# Shaping an antibody against a putative HNHc nuclease

The target's only tryptophan sits in a helix near the end of its chain, at a binding site formed by helices and a short loop. The target is a putative HNHc nuclease from Fusobacterium mortiferum, possibly just one domain of it, and the binder is an antibody Fv. All structures and changes in binding described here are computed, not measured.

Target sequence: MERITEKQRRYIFVLVRNYADLTKYTPEEAREILTIIYCHQNSVPSFSLSDCSQERASDFIEFILKYTEEWGK

Starting binder: VH: EVQLVESGGGLVQPGGSLKLSCAASGFIFSVVDVHWVRQASGKGLEWVGRIRGKVPSYATAYAASMRGRLTISRDDSKNTAFLQMNSLKSDDTAMYYCVIQEYLKALQWGQGTLVTVSS VL: DIVMTQSPLSLSVTPGEPASISCRSSQSLLDSNGKNYLEWYLQKPGQSPQPLIYLASKRASGVPDRFSGSGSGTDFTLKIIRVEAEDAGTYYCMQNRELPLTFGQGTRLEIK

Folding the sequences together gives this model.
């Protein structure tokens, strides 16, 4: 399995900071919350952005985009 | 479907104690914040306190007028939040609402449970 | 604490006519992210408050589009384009920018 790229990691942090700003969470809190919601919705175990697959990271990116879409409209 | 049900209200004498419960379903309960809001008969709405979700570490906050008399807690394994009220006074008589904050969405309110403090 | 002030406190409206309720906050509800943390609720007789509007202008799920919210900073307005009988009740604004959450006094809407 190909591992998470630096571009994916940076993009996730941008998305996480946007969520944090909208919700008044810190970035660390926002990342943890988004991970919990994602893992629950997709019935997958917890994972780390420092060591996850490119597929997981891509799927997580899509989740965050969809989950926060209402704010961009 | 989302459901919030408060319970534990009732008649209690001044100086007494009461513990309210808020049972939730239709949420990922560990990531929501829970507020308690009260309303005296024919009056406006007053925020009482909040307990945060698992993140960050279930931090609590209380209205200044209520500090020292209330404890908010939660049991995420039972999808339930609690409001422990002590040293109750007659002016604590109100409908008590459980209010769920799931971020990026409107707040969700339960039906309320009535607390009456009277001799 | 942020004080929320509503006007009018009571409003009587003929069915089919518009209604407008104002809410003013003692401090700005506009955050650096460009969002206003102002919400509107309707409490029908004998019921708990139900959400109408959040972030000043976004309708909550299931809320008819005859309800709209507008405003920014310290001045906010709830509008009902064509009032229906089911709209009767007490309307509250609430700020969700900081704790404690604080509410306006309420505006009772009656249908003539």
């Amino acid at each position: 399995m190909e591992r998470i790229t630096e571009k994916q990691r940076r993009y996730i942090f941008v998305l996480v900071r946007n969520y944090a700003d909208l919700t008044k969470y810190t970035p660390e809190e926002a990342r943890e919350i988004l991970t919990i919601i994602y893992c629950h919705q997709n019935s997958v175990p917890s994972f780390s952005l420092s060591d996850c697959s490119q597929e997981r990271a891509s799927d997580f990116i899509e989740f965050i985009l969809k989950y926060t879409e209402e704010w961009g409209k | 479907e989302v459901q919030l049900v408060e319970s534990g209200g009732g008649l209690v004498q001044p100086g007494g104690s009461l513990k309210l419960s808020c049972a939730a379903s239709g949420f990922i309960f560990s990531v929501v914040d829970v507020h308690w809001v009260r309303q005296a008969s024919g009056k406006g709405l007053e925020w009482v306190g909040r307990i945060r979700g698992k993140v960050p570490s279930y931090a609590t906050a209380y209205a200044a007028s209520m500090r020292g008399r209330l404890t908010i807690s939660r049991d995420d394994s039972k999808n339930t939040a609690f409001l422990q009220m002590n040293s109750l006074k007659s002016d604590d008589t109100a409908m008590y609402y459980c209010v769920i904050q799931e971020y990026l969405k409107a707040l969700q309110w339960g039906q309320g449970t009535l607390v009456t403090v009277s001799s | 604490d942020i004080v929320m002030t509503q006007s009018p406190l009571s409003l009587s409206v003929t069915p089919g006519e518009p209604a407008s309720i104002s809410c003013r906050s003692s401090q700005s509800l506009l955050d650096s992210n460009g969002k206003n943390y102002l919400e509107w609720y309707l409490q029908k007789p004998g019921q708990s408050p139900q959400p109408l509007i959040y972030l000043a202008s976004k309708r909550a799920s299931g809320v008819p589009d005859r309800f709209s919210g507008s405003g920014s900073g310290t001045d906010f307005t709830l509008k009902i384009i064509r009032v229906e009988a089911e709209d009767a009740g007490t309307y509250y604004c609430m700020q969700n920018r900081e704790l404690p959450l604080t509410f306006g006094q309420g505006t009772r809407l009656e249908i003539k």

HC and LC mark the binder's heavy and light chains, each numbered sequentially. Every variant is made from the template, the best design so far, and compared with it.

## CDR-H1, CDR-L1 and the target helices

Is HC V31Y + K105T likely to hurt the interaction with the target?

Prediction: Yes, it likely hurts a great deal, and the template stays. HC Val31 in CDR-H1 rests against target Ile33, Ile36 and Ile37, while HC Lys105 in CDR-H3 has no lasting contact. The variant cannot be placed reliably on the target, so its contacts are unknown. A tyrosine may be too bulky for the isoleucine patch, but the two substitutions cannot be judged separately.

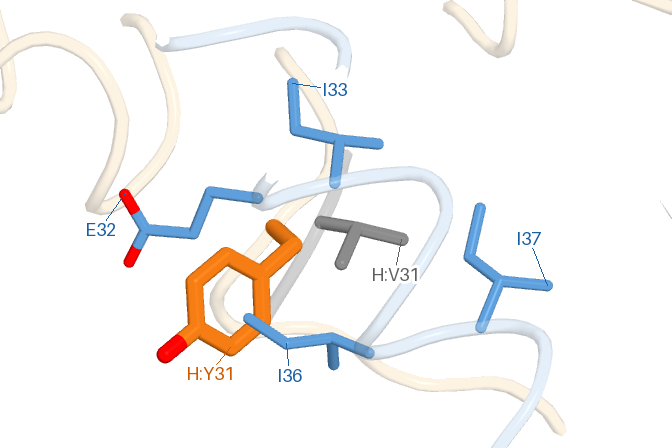
HC V31Y beside target Glu32, Ile33, Ile36 and Ile37, with the old side chain gray, the new one orange and target residues blue. Only one of the repeated predictions is pictured each time, with dashes for its possible hydrogen bonds; the text goes by what most predictions agree on, which may be fewer bonds.

Does LC K35L leave binding intact?

Prediction: Yes, and it improves it, so this variant becomes the template. Both the old lysine and the new leucine in CDR-L1 lie against target Leu22. Leucine probably suits this hydrophobic neighbor better because it offers a branched nonpolar surface without bringing a charge.

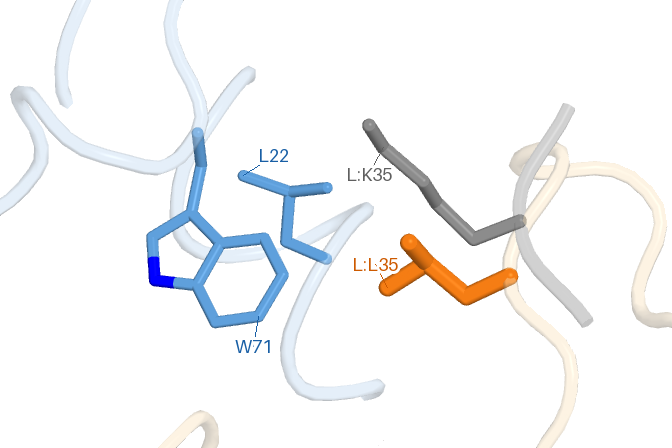
LC K35L with target Leu22 and Trp71.

Does HC V31M + Y103K make this antibody a weaker binder?

Prediction: Yes, a much weaker one, and neither substitution is kept. Of the three target isoleucines that HC Val31 touches, methionine retains only Ile36. In CDR-H3, HC Lys103 keeps the tyrosine's contacts with target Thr23 and Tyr25 and adds a hydrogen bond to the Thr23 backbone. LC Asn33 also gains contact with target Leu22. The thinner hydrophobic packing is a plausible cause, though a new positive charge near target Lys24 could contribute too.

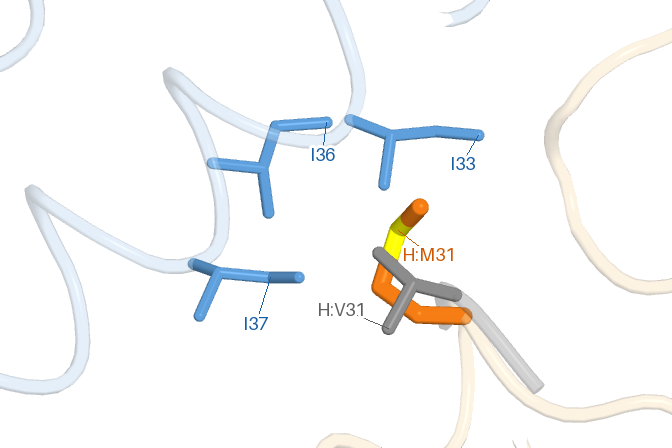
HC V31M with target Ile33, Ile36 and Ile37.

## CDR-H2, CDR-H3 and the surface around target Tyr25

Does HC V55D render the binder less effective at binding the target?

Prediction: Yes, far less effective, so the valine stays. HC Val55 in CDR-H2 nestles against target Glu29, Glu32 and Ile33. No dependable binding arrangement emerges with aspartate. The likely trouble is that it puts a negative charge beside two glutamates while removing a nonpolar partner for the isoleucine.

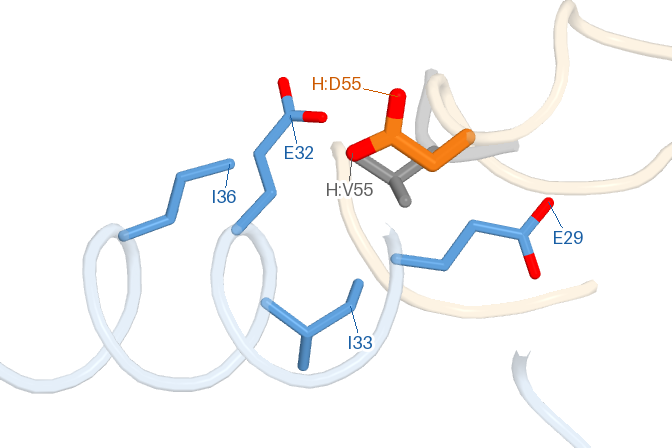
HC V55D, laid onto the earlier design's pose, with target Glu29, Glu32, Ile33 and Ile36.

Does HC Y103Q reduce the binder's affinity for the target?

Prediction: No, affinity seems to increase, and the substitution joins LC K35L in the template. Glutamine touches target Thr23 and Tyr25, just as tyrosine does, so the contacts do not explain the gain. A slimmer, flexible, neutral side chain may simply fit this loop more comfortably.

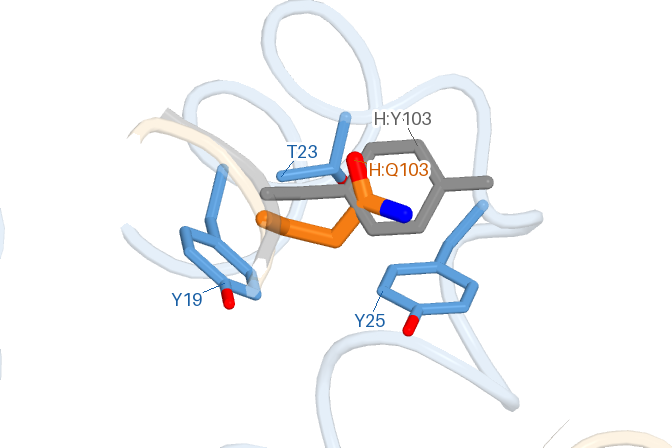
HC Y103Q with target Tyr19, Thr23 and Tyr25.

Does binding rise after HC P56E?

Prediction: No, it falls sharply, and the template is unchanged. HC Pro56 in CDR-H2 lies against target Glu29. The glutamate that replaces it touches target Tyr25 but brings its negative charge close to Glu29, and LC Asn33 loses a hydrogen bond to the target Leu22 backbone. Repulsion is the likely cause, as at HC position 55, although proline may also help hold the loop's shape.

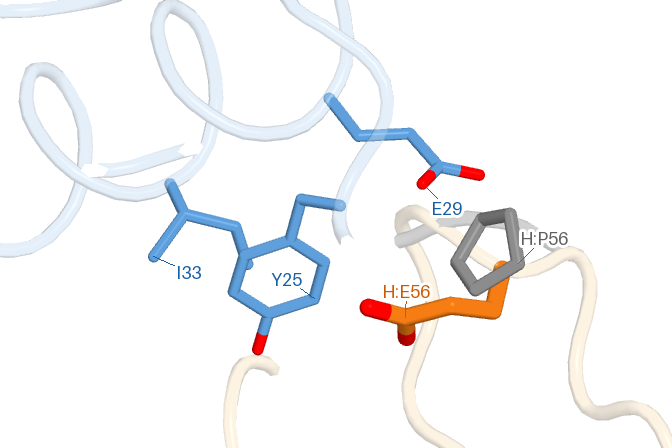
HC P56E with target Tyr25, Glu29 and Ile33.

## HC Leu104 and its neighbors in CDR-H3

Is HC A106P likely to harm the interaction?

Prediction: No, the interaction probably stays about the same, and the template keeps alanine. Neither residue makes a persistent contact with the target. The loop appears to tolerate proline's stiffer backbone here without benefiting from it.

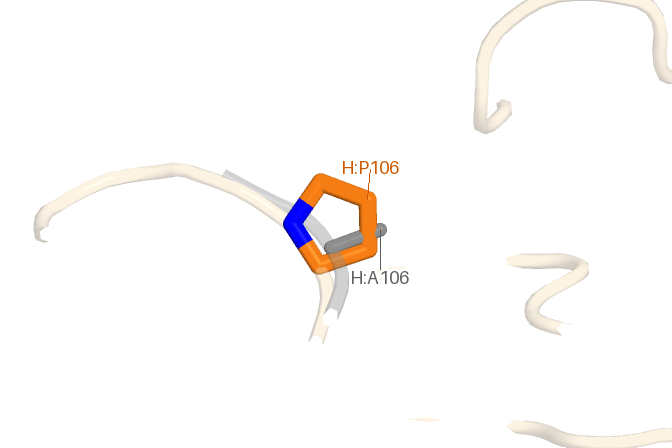
HC A106P, with no target residue close enough to be drawn.

Does binding survive HC L104H?

Prediction: Yes, essentially untouched, so the template stands. HC Leu104 contacts target Leu22, Thr23 and Trp71. Histidine still meets Trp71 and forms a hydrogen bond to the Leu22 backbone, while LC Asn33 and LC Tyr37 lose theirs to that backbone. LC Leu55 leaves target Trp71, and LC Lys58 gains a hydrogen bond to the target Glu70 backbone. The gains and losses seem to cancel.

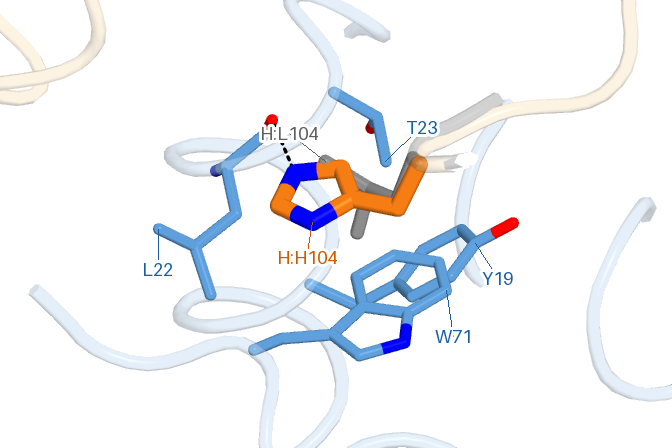
HC L104H with target Tyr19, Leu22, Thr23 and Trp71.

Is the antibody a weaker binder with HC L104D + LC S32A?

Prediction: Yes, it is weaker, and the pair is dropped. Aspartate gives up leucine's contacts with target Leu22 and Trp71, instead touching Thr23 and Lys24 and hydrogen bonding to the Lys24 backbone. LC Ser32 in CDR-L1 only grazes target Lys24, and alanine has no regular contact.

The binder also shifts on the target. HC Gln103 trades target Thr23 for a hydrogen bond to Tyr67, HC Lys105 reaches target Trp71, and LC Asp31 loses its salt bridge to target Lys24. A carboxylate probably suits the hydrophobic site poorly, but the alanine may share the blame.

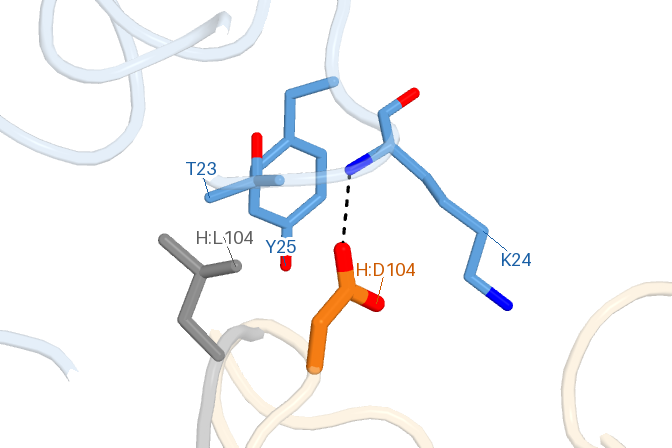
HC L104D with target Thr23, Lys24 and Tyr25, the old binder laid onto the new pose.

## The light chain beside target Leu22 and Trp71

Does LC L35V make the binder less effective against the target?

Prediction: Yes, less effective, so leucine remains. Valine loses the contact that LC Leu35 makes with target Leu22. LC Asn33 also loses its hydrogen bond to that residue's backbone, and LC Arg97 comes close to the similarly charged target Lys24. Nonpolar character alone is apparently not enough: one carbon shorter, valine seems to lack the reach that both lysine and leucine have.

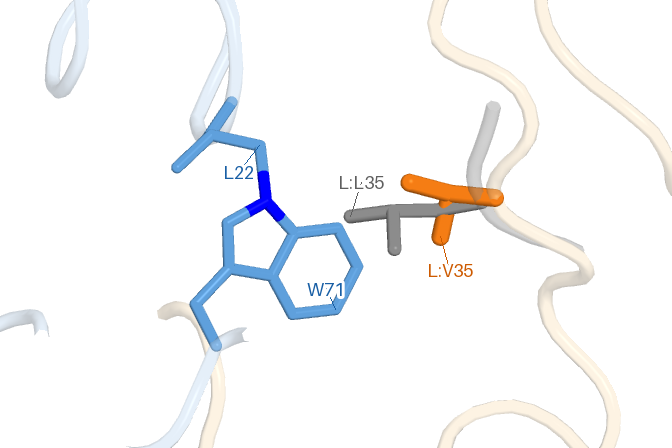
LC L35V with target Leu22 and Trp71.

Does HC S30F + LC K58E lower affinity for the target?

Prediction: Yes, affinity seems to drop steeply, and the template stays. HC Ser30 in CDR-H1 just brushes target Ile36. Phenylalanine makes fuller contact with it, but HC Val31 loses its own. In CDR-L2, LC Lys58 forms a salt bridge with target Glu70 and leans on Trp71, and glutamate keeps only the Trp71 contact. Either the lost charge pair or crowding at the isoleucine could be responsible.

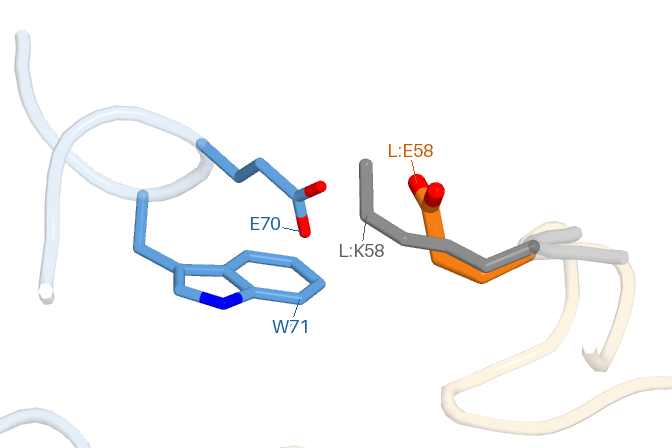
LC K58E with target Glu70 and Trp71.

## The heavy chain along the target loop

Does binding rise after HC S57G + Q101E?

Prediction: Yes, it rises, and both substitutions enter the template. HC position 57 in CDR-H2 makes no steady contact as either serine or glycine. HC Gln101 in CDR-H3 makes none either, but glutamate forms a salt bridge with target Lys24, which gives up its bridge to LC Asp31.

Nearby, HC Arg52 gains a hydrogen bond to the target Lys24 backbone, the HC Val31 backbone bonds to target Tyr25, and HC Pro56 settles against Tyr25. LC Asn33 loses its bond to the target Leu22 backbone. The new charge pair is an appealing explanation, though glycine's flexibility may also help CDR-H2 settle.

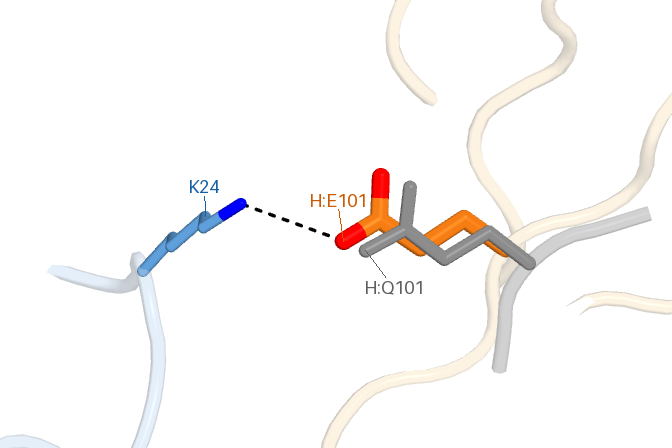
HC Q101E with target Lys24.

Is HC E101P likely to hurt the interaction?

Prediction: Yes, it likely hurts severely, so glutamate stays. Proline has no stable contact with the target, the salt bridge to target Lys24 disappears, and the binder shifts. HC Arg52 and HC Gln103 both lose hydrogen bonds to the Lys24 backbone. Their new contacts, with target Tyr25 and Tyr67 respectively, do not appear to compensate. Besides removing the charge, proline may distort CDR-H3.

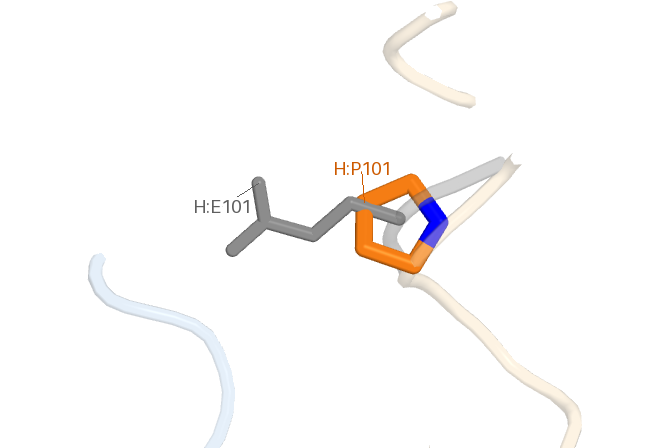
HC E101P, the old binder laid onto the new pose, with no target residue close enough to be drawn.

Does HC E101R leave binding intact?

Prediction: No, it impairs binding greatly and is not kept. Arginine cannot pair with target Lys24 and finds no other steady partner. HC Arg52 loses its bond to the Lys24 backbone, and HC Val31 loses its bond to target Tyr25 and its contact with Ile33. LC Tyr37 regains a bond to the target Leu22 backbone. Since this variant and the proline one both retain HC Gly57, they suggest that the glutamate itself supports the network around the loop.

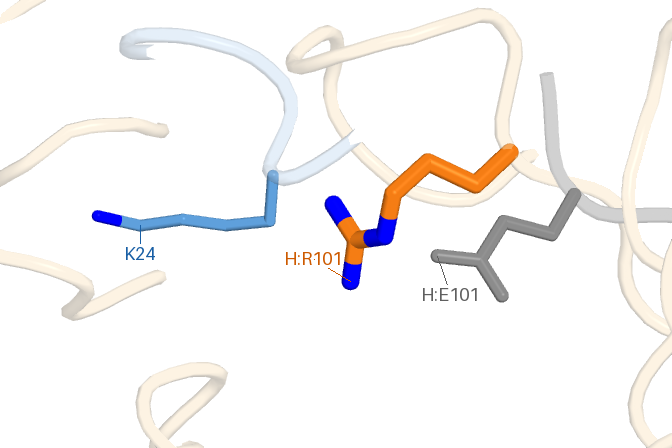
HC E101R with target Lys24.

Does HC L104V make this antibody a weaker binder?

Prediction: Not weaker, just about equivalent, and the template keeps leucine. HC Leu104 now touches target Tyr19, Leu22, Thr23 and Trp71, whereas valine retains only Leu22 and Trp71. LC Leu35 and LC Leu55 lose contact with target Trp71, but HC Lys105 gains it, and LC Tyr37 bonds to the target Leu22 backbone. Like histidine, valine preserves contact with both Leu22 and Trp71, which may be what this position needs.

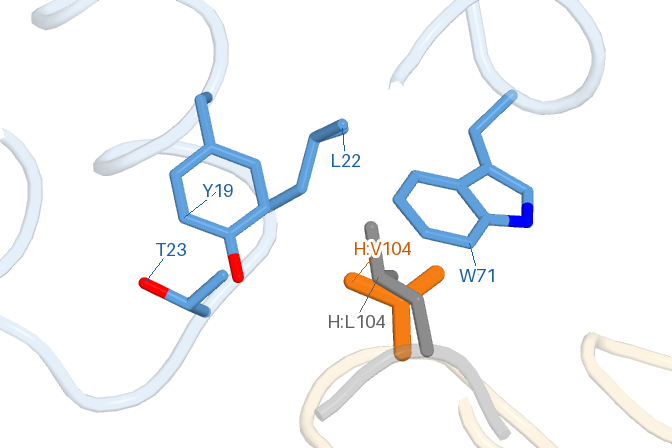
HC L104V with target Tyr19, Leu22, Thr23 and Trp71.

## What the target asks of a binder

The best design carries HC S57G + Q101E + Y103Q and LC K35L. It is predicted to bind far better than the starting antibody, with a confidently modelled interface.

Final binder: VH: EVQLVESGGGLVQPGGSLKLSCAASGFIFSVVDVHWVRQASGKGLEWVGRIRGKVPGYATAYAASMRGRLTISRDDSKNTAFLQMNSLKSDDTAMYYCVIEEQLKALQWGQGTLVTVSS VL: DIVMTQSPLSLSVTPGEPASISCRSSQSLLDSNGLNYLEWYLQKPGQSPQPLIYLASKRASGVPDRFSGSGSGTDFTLKIIRVEAEDAGTYYCMQNRELPLTFGQGTRLEIK

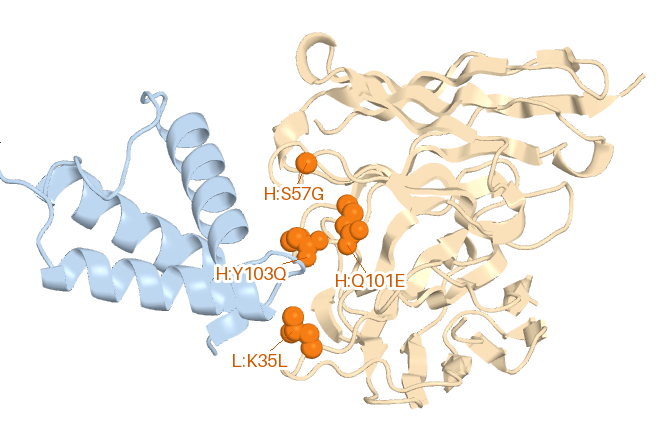
The whole final complex, with the target pale blue, the binder pale orange and the side chains that differ from the start as orange spheres.

At the target loop, the predictions favor glutamate at HC 101 to pair with Lys24, and glutamine over tyrosine at HC 103. HC Arg52, HC Gln103 and LC Asn96 add hydrogen bonds to Lys24. Proline and arginine at HC 101 are both strongly disfavored.

At target Leu22 and Trp71, they favor an uncharged side chain with enough reach at LC 35, where leucine beats lysine and valine. HC 104 is more forgiving, accepting leucine, valine or histidine, while the variant with aspartate there fares worse.

Along the target helix running from Glu29 to His40, they favor keeping the nonpolar HC Ile28, Val31 and Val55, and keeping acidic side chains out of HC 55 and 56. Larger residues at HC 30 and 31 and a charge reversal at LC 58 also look best avoided, although each is seen only alongside another substitution.